The starting design is an antibody Fv, a paired heavy-chain and light-chain variable domain, modelled against a mostly helical surface of an HTH araC/xylS-type domain-containing protein from Bacillota. Domains of this family typically bind DNA. Everything here, structures and outcomes alike, is computed: each result is a forecast of how binding shifts, and no experiment stands behind it. Residues are numbered sequentially along each chain.

Target sequence: MDWMQGMSNAIDFMEAYLLEPIDVDAIARQAGSSTFHFMRMFNMLTGFTVGEYIRNRRLTLAGSELALSDAKVIDVALKYGYETHESFTKAFRQFHGITPSAARKLSAPPKSIGKL

Starting design: VH: DVQLQESGPSLVKPSQTLSLTCSVTGDSIRTKILSWIRKFPGNRLEYMGYVFSDSSTNYNPSLKSRISITRDTSKNQYYLDLNSVTTEDTATYYCANRPLDYWGQGTLVTVSA VL: DIVLTQSPATLSVTPGNSVSLSCRASQSVSNLLHWYQQKSHESPRLLIKAAFDRESGIPSRFSGSGSGTDFTLSINSVETEDFGMYFCQQRRSDPYTFGGGTKLEIK

Here is the predicted structure of the unmutated complex.
């Protein structure tokens, strides 16, 4: 497995498991790498830690869902891995610059980070 | 440990609605994603669809408007409704988590006049 | 829909010998191809996720390989408990699809 294919496998795996618990060891195995080495290489290539990438992708999708659907804020928070409304609102505001309630009033998604 | 169990009628007449329940024990379904899969005579498997923790769904287009997957967190249950069944809907029906690493036992539903 | 073609449809093997089961996808599924075993009167059991990642509790004689469109499940030194149906499944694109299966039977 070459290095570019390994990274592509890891990204595809992360996207497929975004709404599941994070298993960094499984992600690294998809890249054919130790966990430590994978996390270093991922950060060097993408500018994100693995955790940052997953969190930002989840918040991007959450923003889209709030802006484009009638889903309740607490339900979206739980779907994207936040246990409380408060923790979700804090993370969402830090990432999007607006509250979840404000994002609901938009007709288009707020800040987005696409799949790499 | 988490367990999934399908239940419902084993015989349904053509044109009726097939209704099944997936009961979950050992964990709350509040944050979970659940899939329905069926196995036809002849060993063909079909992924029917799944329901997210916010009750939104993703259905196999082959089932179009005939399928409904719902849930009730207070009963810790998921439901499958399949409308306007024909004999071609005869299959063993399974519920499973979205990654498909936990499956129920399956329940055979025969559609016959 | 992504069609998964499994071959052979039936594979007869003497216990102790090794076998390979093929799954070919009609378009790339990346590494998002999964392998299941189903014995008579049982539910499917996940063996390998994401092409090669063996699930916990699965014997090491099972291994997976491939990416994109061509995938293989290998069983080294088949044991009598291994006989049954084997299915591949993709979760790259909705709707998720299964292969038609390979029946592994005693020779």

In the starting model, both chains share the work. On the heavy chain, R30 and T31 rest against target L78, I33 against L19, and F52 against L19 and K79. D54 forms a salt bridge with target K79 but also sits near E65, another acid. R98 pairs with target E20, and P99 lies against the same residue. On the light chain, S30 hydrogen-bonds to target D12, N31 reaches N9 and Q30, and L32 touches A16. A50 sits on target F13 while its backbone hydrogen-bonds to Q30. Light-chain F52 covers target R29 and Q30, D53 forms a salt bridge with R29, and R92 forms one with D12, though it also lies near the like-charged K115.

The first mutant is heavy-chain F52W/R98M. It is computed to be strongly unfavorable, so the working design stays as it is. W52 still covers target L19 and K79, as F52 did. M98 stays against target E20 but cannot keep the salt bridge that R98 made, and heavy-chain D54 loses its own bridge to K79. Lost charge pairing may explain the drop, though the two replacements are not separated.

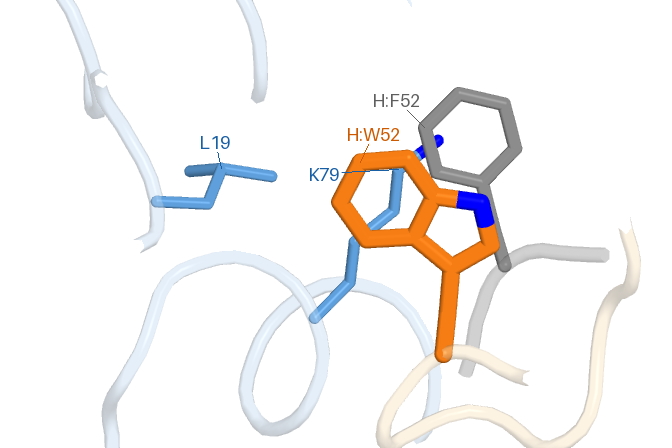
Heavy-chain F52W beside target L19 and K79, with the old side chain in gray, the new one in orange and the target in blue. These views use one predicted model apiece and draw its polar contacts as dashes; the text counts only contacts that most of the models share.

Next comes heavy-chain P99N with light-chain E55A. The pair comes out far behind in the prediction and is not kept. P99 had been lying against target E20, while E55 had no steady contact to lose. The model finds no reliable placement for the mutant, so the contacts cannot say which replacement matters.

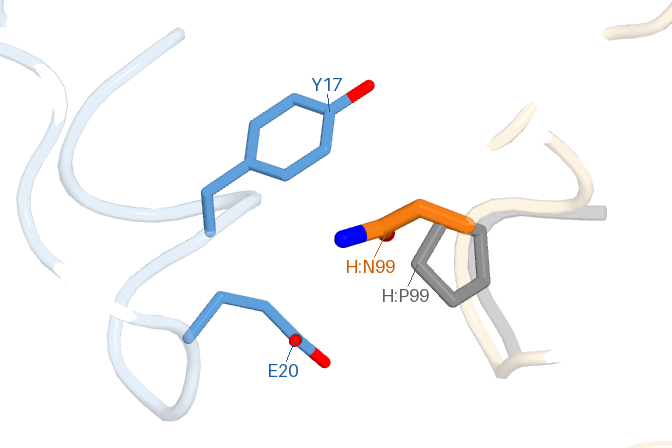
Heavy-chain P99N near target Y17 and E20.

A triple mutant follows: heavy-chain D54A with light-chain D53S/R92H. It is predicted to be about neutral, and the working design is unchanged. On paper three salt bridges vanish: D54 to target K79, D53 to R29, and R92 to D12. S53 gains a hydrogen bond to target Q30, while A54 and H92 make no steady contact. The old D54 and R92 also sat near like charges, E65 and K115, so relief from repulsion may offset some of the loss.

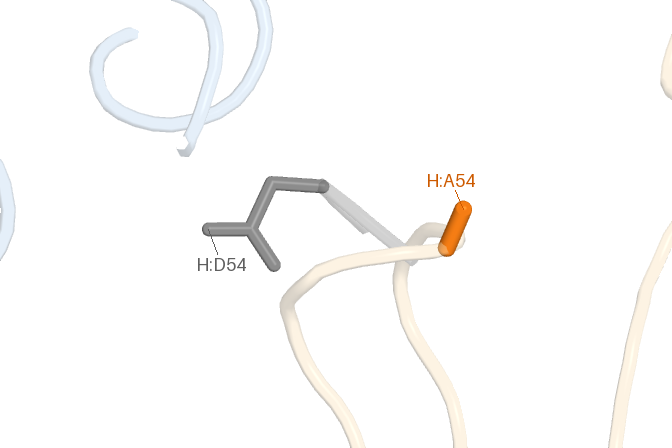
Heavy-chain D54A, with the old binder laid onto the new pose and no target residue close enough to be drawn.

Light-chain F52D is tried alone. It is computed to be strongly unfavorable and is set aside. F52 spreads over target R29 and Q30. An acid near an arginine might look attractive, but aspartate is small and has no aromatic face, so it probably cannot replace that coverage. The modelling gives the mutant no dependable pose.

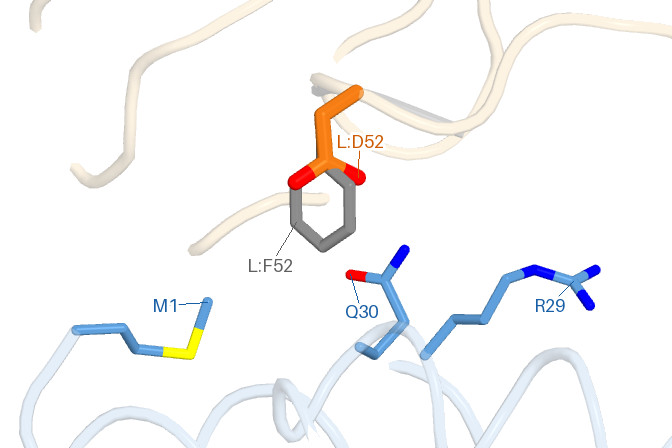
Light-chain F52D laid onto the earlier design's pose, with target M1, R29 and Q30.

Light-chain N31Q is another single replacement. This one is predicted to be beneficial, and it becomes part of the working design. N31 already touched target N9 and hydrogen-bonded to Q30 and the backbone of N9. Q31 keeps the same amide on a longer side chain, bonding to the side chains of N9 and Q30 and to the backbone of Q30. The extra reach likely helps. Nearby, light-chain L32 now also meets target F13, and R91 packs against Y17 and pairs with E20.

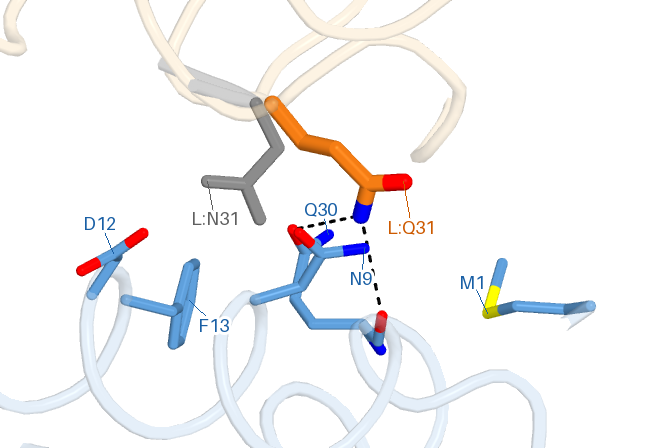
Light-chain N31Q among target M1, N9, D12, F13 and Q30.

Light-chain A50Q swaps a small side chain for a long polar one. It falls far behind in the prediction, and A50 stays. A50 fits against target F13, and its backbone hydrogen-bonds to Q30. Glutamine is bulkier and polar, which probably suits a close contact with a phenylalanine poorly. No trustworthy pose emerges to show where it would go.

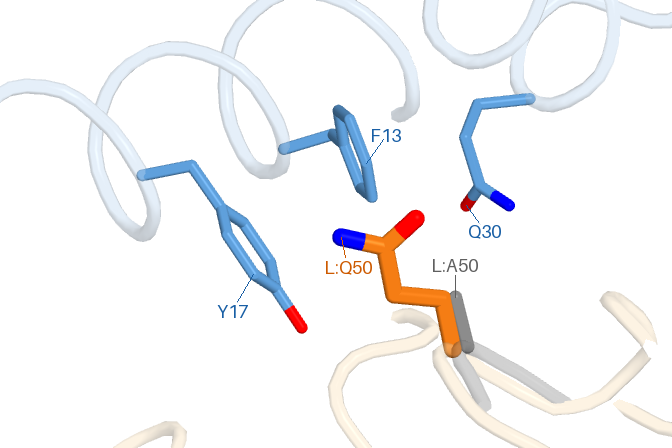
Light-chain A50Q laid onto the earlier design's pose, with target F13, Y17 and Q30.

The next mutant is light-chain Q31N/R91S/R92K, which restores the original residue at 31 and changes two arginines. It is predicted to be strongly deleterious and is dropped. In the working design, Q31 holds target N9 and Q30, R91 touches Y17 and pairs with E20, and R92 pairs with D12. K92 would keep the positive charge, but the mutant's placement is unresolved, so the contacts do not explain the size of the loss.

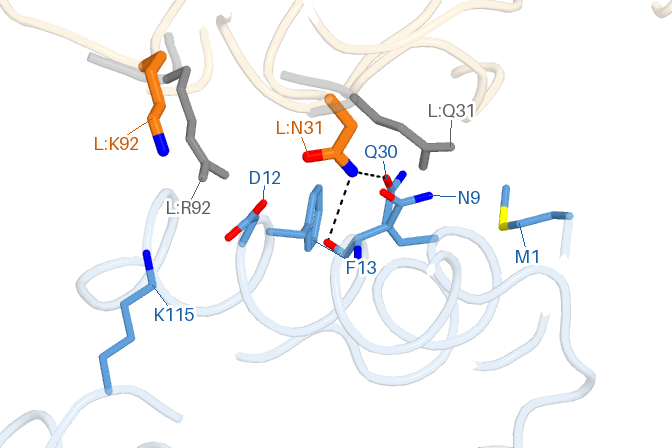
Light-chain Q31N and R92K near target M1, N9, D12, F13, Q30 and K115.

Heavy-chain F52D is then combined with light-chain S30L/F52D. The trio is computed to be strongly unfavorable, leaving the working design alone. Light-chain F52D has already failed by itself, so it may account for much of this. The other two replacements also remove something: an aromatic ring over target L19 and K79, and a hydroxyl bonded to D12. Their separate effects stay unknown, and the pose is again unsettled.

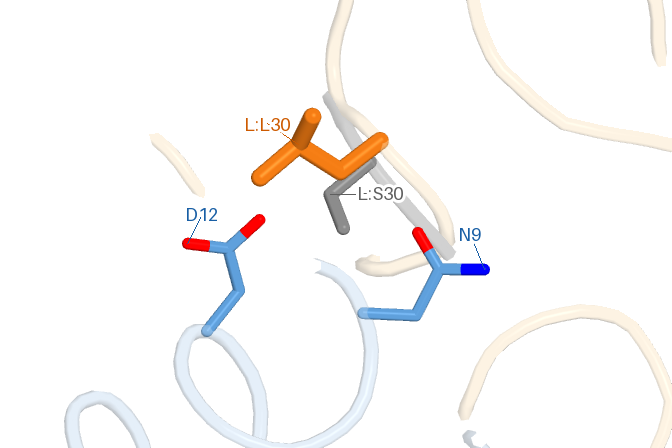
Light-chain S30L laid onto the earlier design's pose, with target N9 and D12.

Heavy-chain F52Y/D54E is a gentler pair, keeping an aromatic ring and an acid. It comes out roughly level in the prediction and is not adopted. Y52 packs on target D75, L78 and K79 and hydrogen-bonds to their backbones. E54, however, loses the salt bridge that D54 made with K79 and ends up near D75, another acid. New hydrogen bonds and poorer electrostatics may cancel.

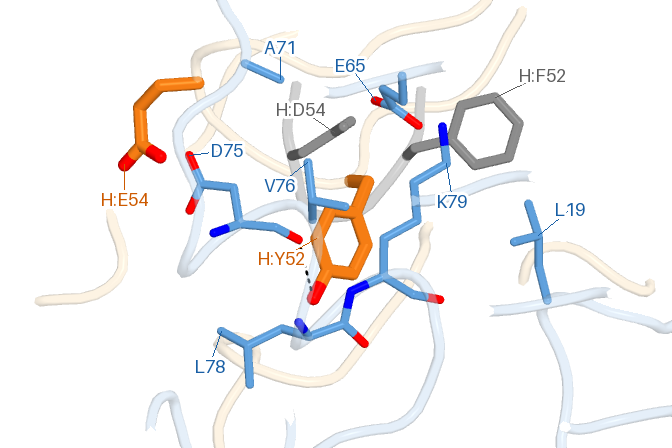
Heavy-chain F52Y and D54E with target L19, E65, A71, D75, V76, L78 and K79.

Now heavy-chain P99T joins light-chain F52Y/D53Y. This mutant is predicted to be strongly deleterious, and nothing is carried forward. Light-chain F52Y keeps the ring, but D53Y gives up the negative charge that pairs with target R29, which is a plausible cause. Without a settled pose or single replacements, blame cannot be assigned.

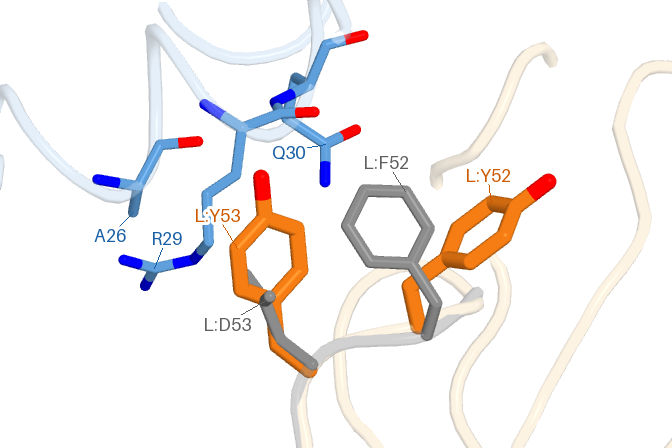
Light-chain F52Y and D53Y laid onto the earlier design's pose, with target A26, R29 and Q30.

Light-chain D53L tests that position alone. It is computed to be strongly unfavorable, so D53 remains. The aspartate's recorded role is its salt bridge with target R29. Leucine is uncharged and cannot form one, which likely leaves the arginine without its partner. The model offers no confident position for the new side chain.

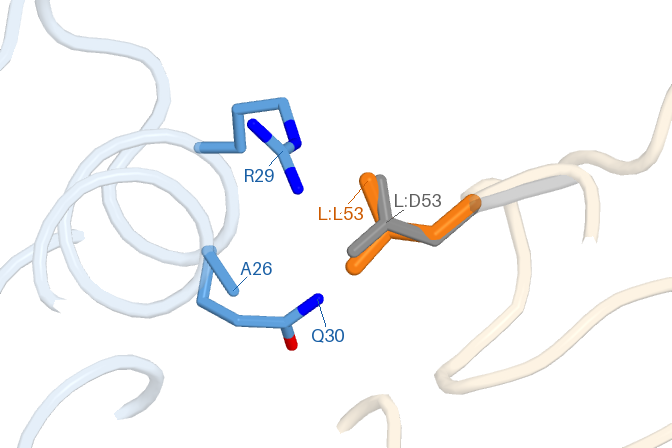
Light-chain D53L laid onto the earlier design's pose, with target A26, R29 and Q30.

Heavy-chain R30E/R98D reverses two charges. The mutant lands far behind in the prediction and is rejected. R30 had packed on target L78, and E30 finds no steady contact. R98 had paired with target E20, whereas D98 pairs with R40 and touches M44 in a different overall pose. An acid facing E20 would be repelled, which may be why the binder moves.

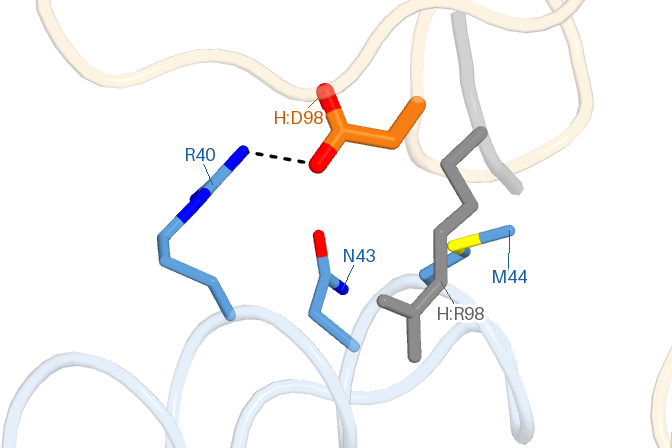
Heavy-chain R98D near target R40, N43 and M44, with the old binder laid onto the new pose.

Heavy-chain I33L/S55T makes two small changes. The pair is predicted to be beneficial, and both replacements enter the working design. I33 had only grazed target L19, while L33 packs on it properly. S55 had no steady contact, and T55 now packs on D70 and A71. Heavy-chain F52 shifts from L19 toward D75 and L78. Better-filled nonpolar contacts are a reasonable explanation, but the two replacements share the credit.

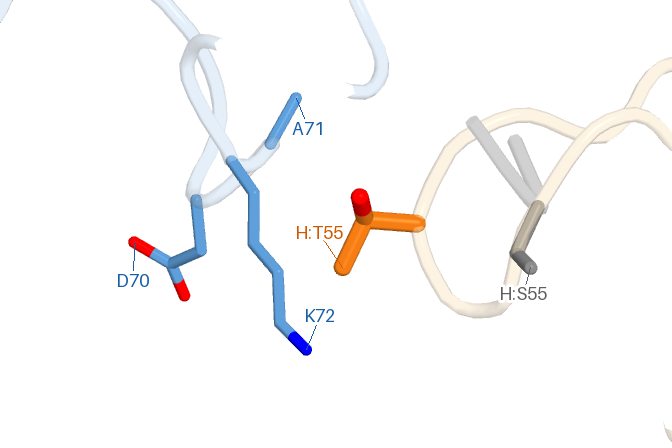
Heavy-chain S55T beside target D70, A71 and K72, with the old binder laid onto the new pose.

Heavy-chain P99T returns, this time with light-chain D53L/R92Y. The mutant is computed to be strongly unfavorable and is not kept. T99 touches target Y17 as well as E20, and heavy-chain R71 gains a salt bridge with D75. Against that, L53 packs on F13 and R29 without the old salt bridge, and Y92 scarcely meets D12, which R92 had paired with. Two lost charge pairs probably outweigh the gains.

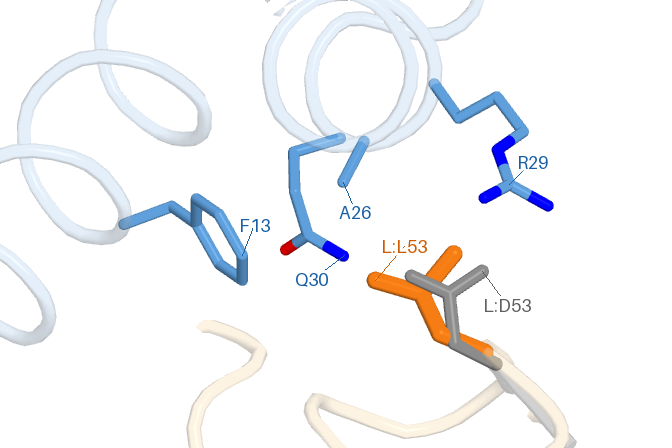
Light-chain D53L near target F13, A26, R29 and Q30.

Heavy-chain L34W/P99T is next, together with light-chain R91S. This trio comes out ahead in the prediction, and all three replacements are carried forward. T99 again reaches both target Y17 and E20. S91 gives up the contacts R91 made with those same residues, but heavy-chain R98 still pairs with E20 and also bonds to the backbone of A16. Light-chain K49 now packs on Y17. Neither L34 nor W34 touches the target, so the contacts do not show what W34 contributes, or how the gain divides.

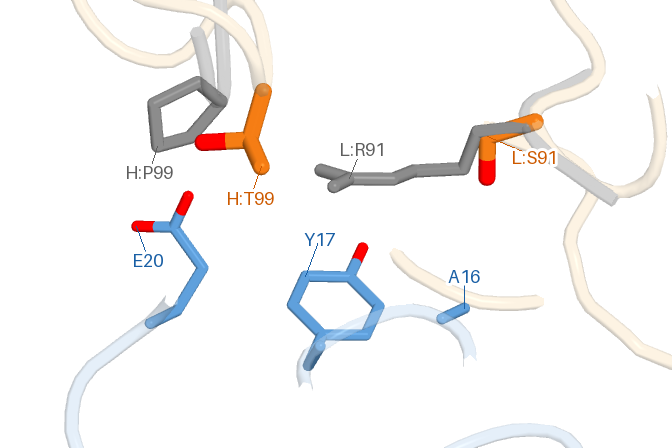
Heavy-chain P99T and light-chain R91S around target A16, Y17 and E20.

Light-chain K49D probes the lysine that has just met target Y17. It is predicted to be strongly deleterious, so K49 stays. Aspartate is shorter and carries the opposite charge, and it likely cannot cover the tyrosine as lysine does. The mutant's own pose is uncertain.

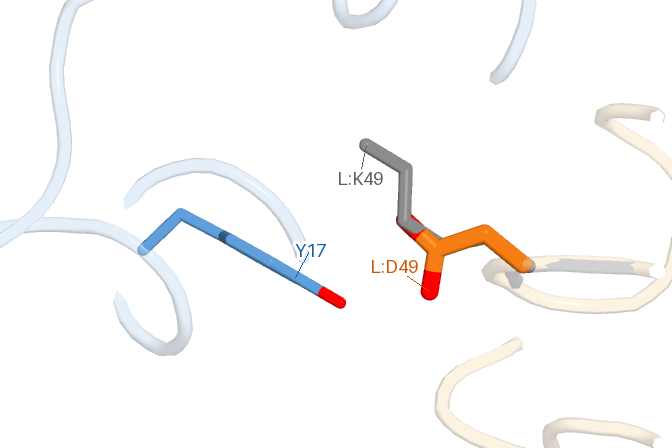
Light-chain K49D laid onto the earlier design's pose, with target Y17.

Heavy-chain T55A/T99M is combined with light-chain F52T. The result is computed to be strongly unfavorable, and the working design holds. T55 had packed on target D70 and A71, T99 on Y17 and E20, and light-chain F52 on R29 and Q30. Losing the aromatic ring at light-chain 52 is a likely contributor, but the pose is unreliable and the three are not separated.

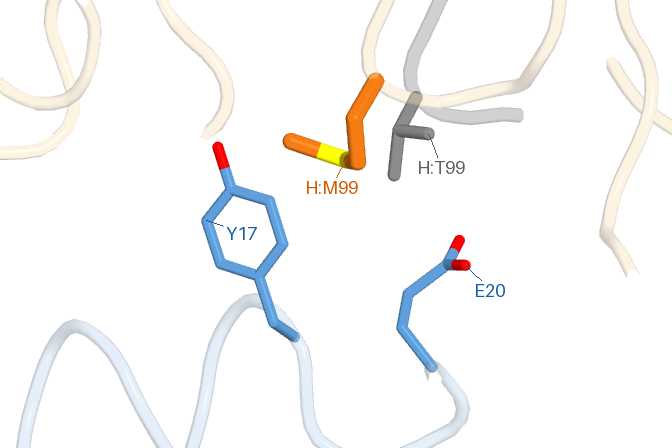
Heavy-chain T99M near target Y17 and E20.

Finally, light-chain D53L is repeated alone in the updated design. It is again predicted to be deleterious, though less severely than before, and D53 is retained. L53 packs on target F13 and R29, yet the salt bridge with R29 is gone and light-chain K49 loses its contact with Y17. Nonpolar packing apparently does not make up for the missing charge.

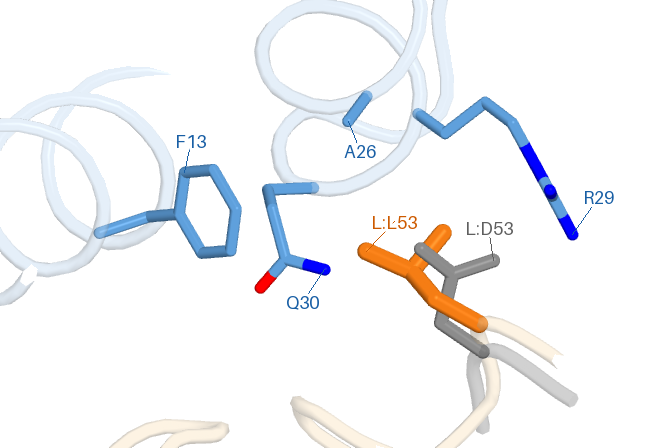
Light-chain D53L with target F13, A26, R29 and Q30.

The best design is therefore the one that carries heavy-chain I33L/L34W/S55T/P99T and light-chain N31Q/R91S. It is predicted to bind far better than the starting design.

Final design: VH: DVQLQESGPSLVKPSQTLSLTCSVTGDSIRTKLWSWIRKFPGNRLEYMGYVFSDTSTNYNPSLKSRISITRDTSKNQYYLDLNSVTTEDTATYYCANRTLDYWGQGTLVTVSA VL: DIVLTQSPATLSVTPGNSVSLSCRASQSVSQLLHWYQQKSHESPRLLIKAAFDRESGIPSRFSGSGSGTDFTLSINSVETEDFGMYFCQQSRSDPYTFGGGTKLEIK

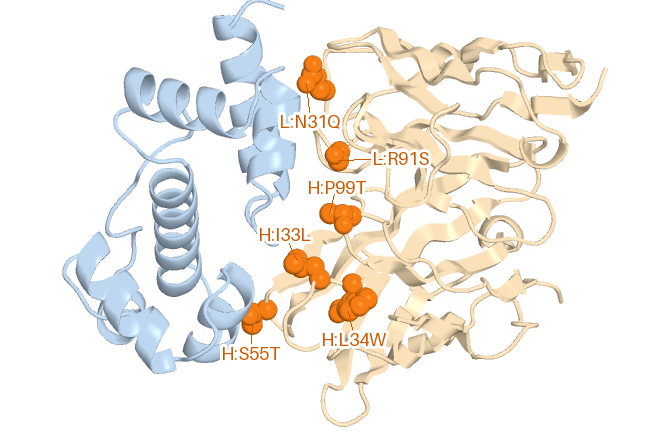
The whole final complex, with the target in pale blue, the binder in pale orange and the side chains that differ from the start as orange spheres.

What does this target want from a binder? The clearest lessons come from single replacements on the light chain. The predictions favor an acid at 53 to pair with target R29: leucine loses there in two different backgrounds, although serine is tolerated within one neutral trio. They favor an aromatic ring at 52 over R29 and Q30, a small residue at 50 against F13, a lysine at 49 on Y17, and a glutamine rather than an asparagine at 31 to reach N9 and Q30.

The heavy-chain lessons are softer, because its replacements always come in combination. Arginine at 98 suits target E20, and both mutants that replace it fare badly. Leucine at 33 and threonine at 55 succeed together against L19 and the D70–A71 loop. Threonine at 99 appears in losing and winning mutants alike, so its partners matter. At heavy-chain 52, tyrosine is tolerated beside D54E, while tryptophan and aspartate appear only in losing combinations.

Not every charge is essential. Heavy-chain D54 and light-chain R92 are both replaced in a neutral mutant, and light-chain R91 gives way to serine in a favorable one. What the predictions advise against is putting an acid where an aromatic ring or lysine covers the target, crowding F13 with a long polar side chain, or trading the light-chain D53 salt bridge for greasy contact.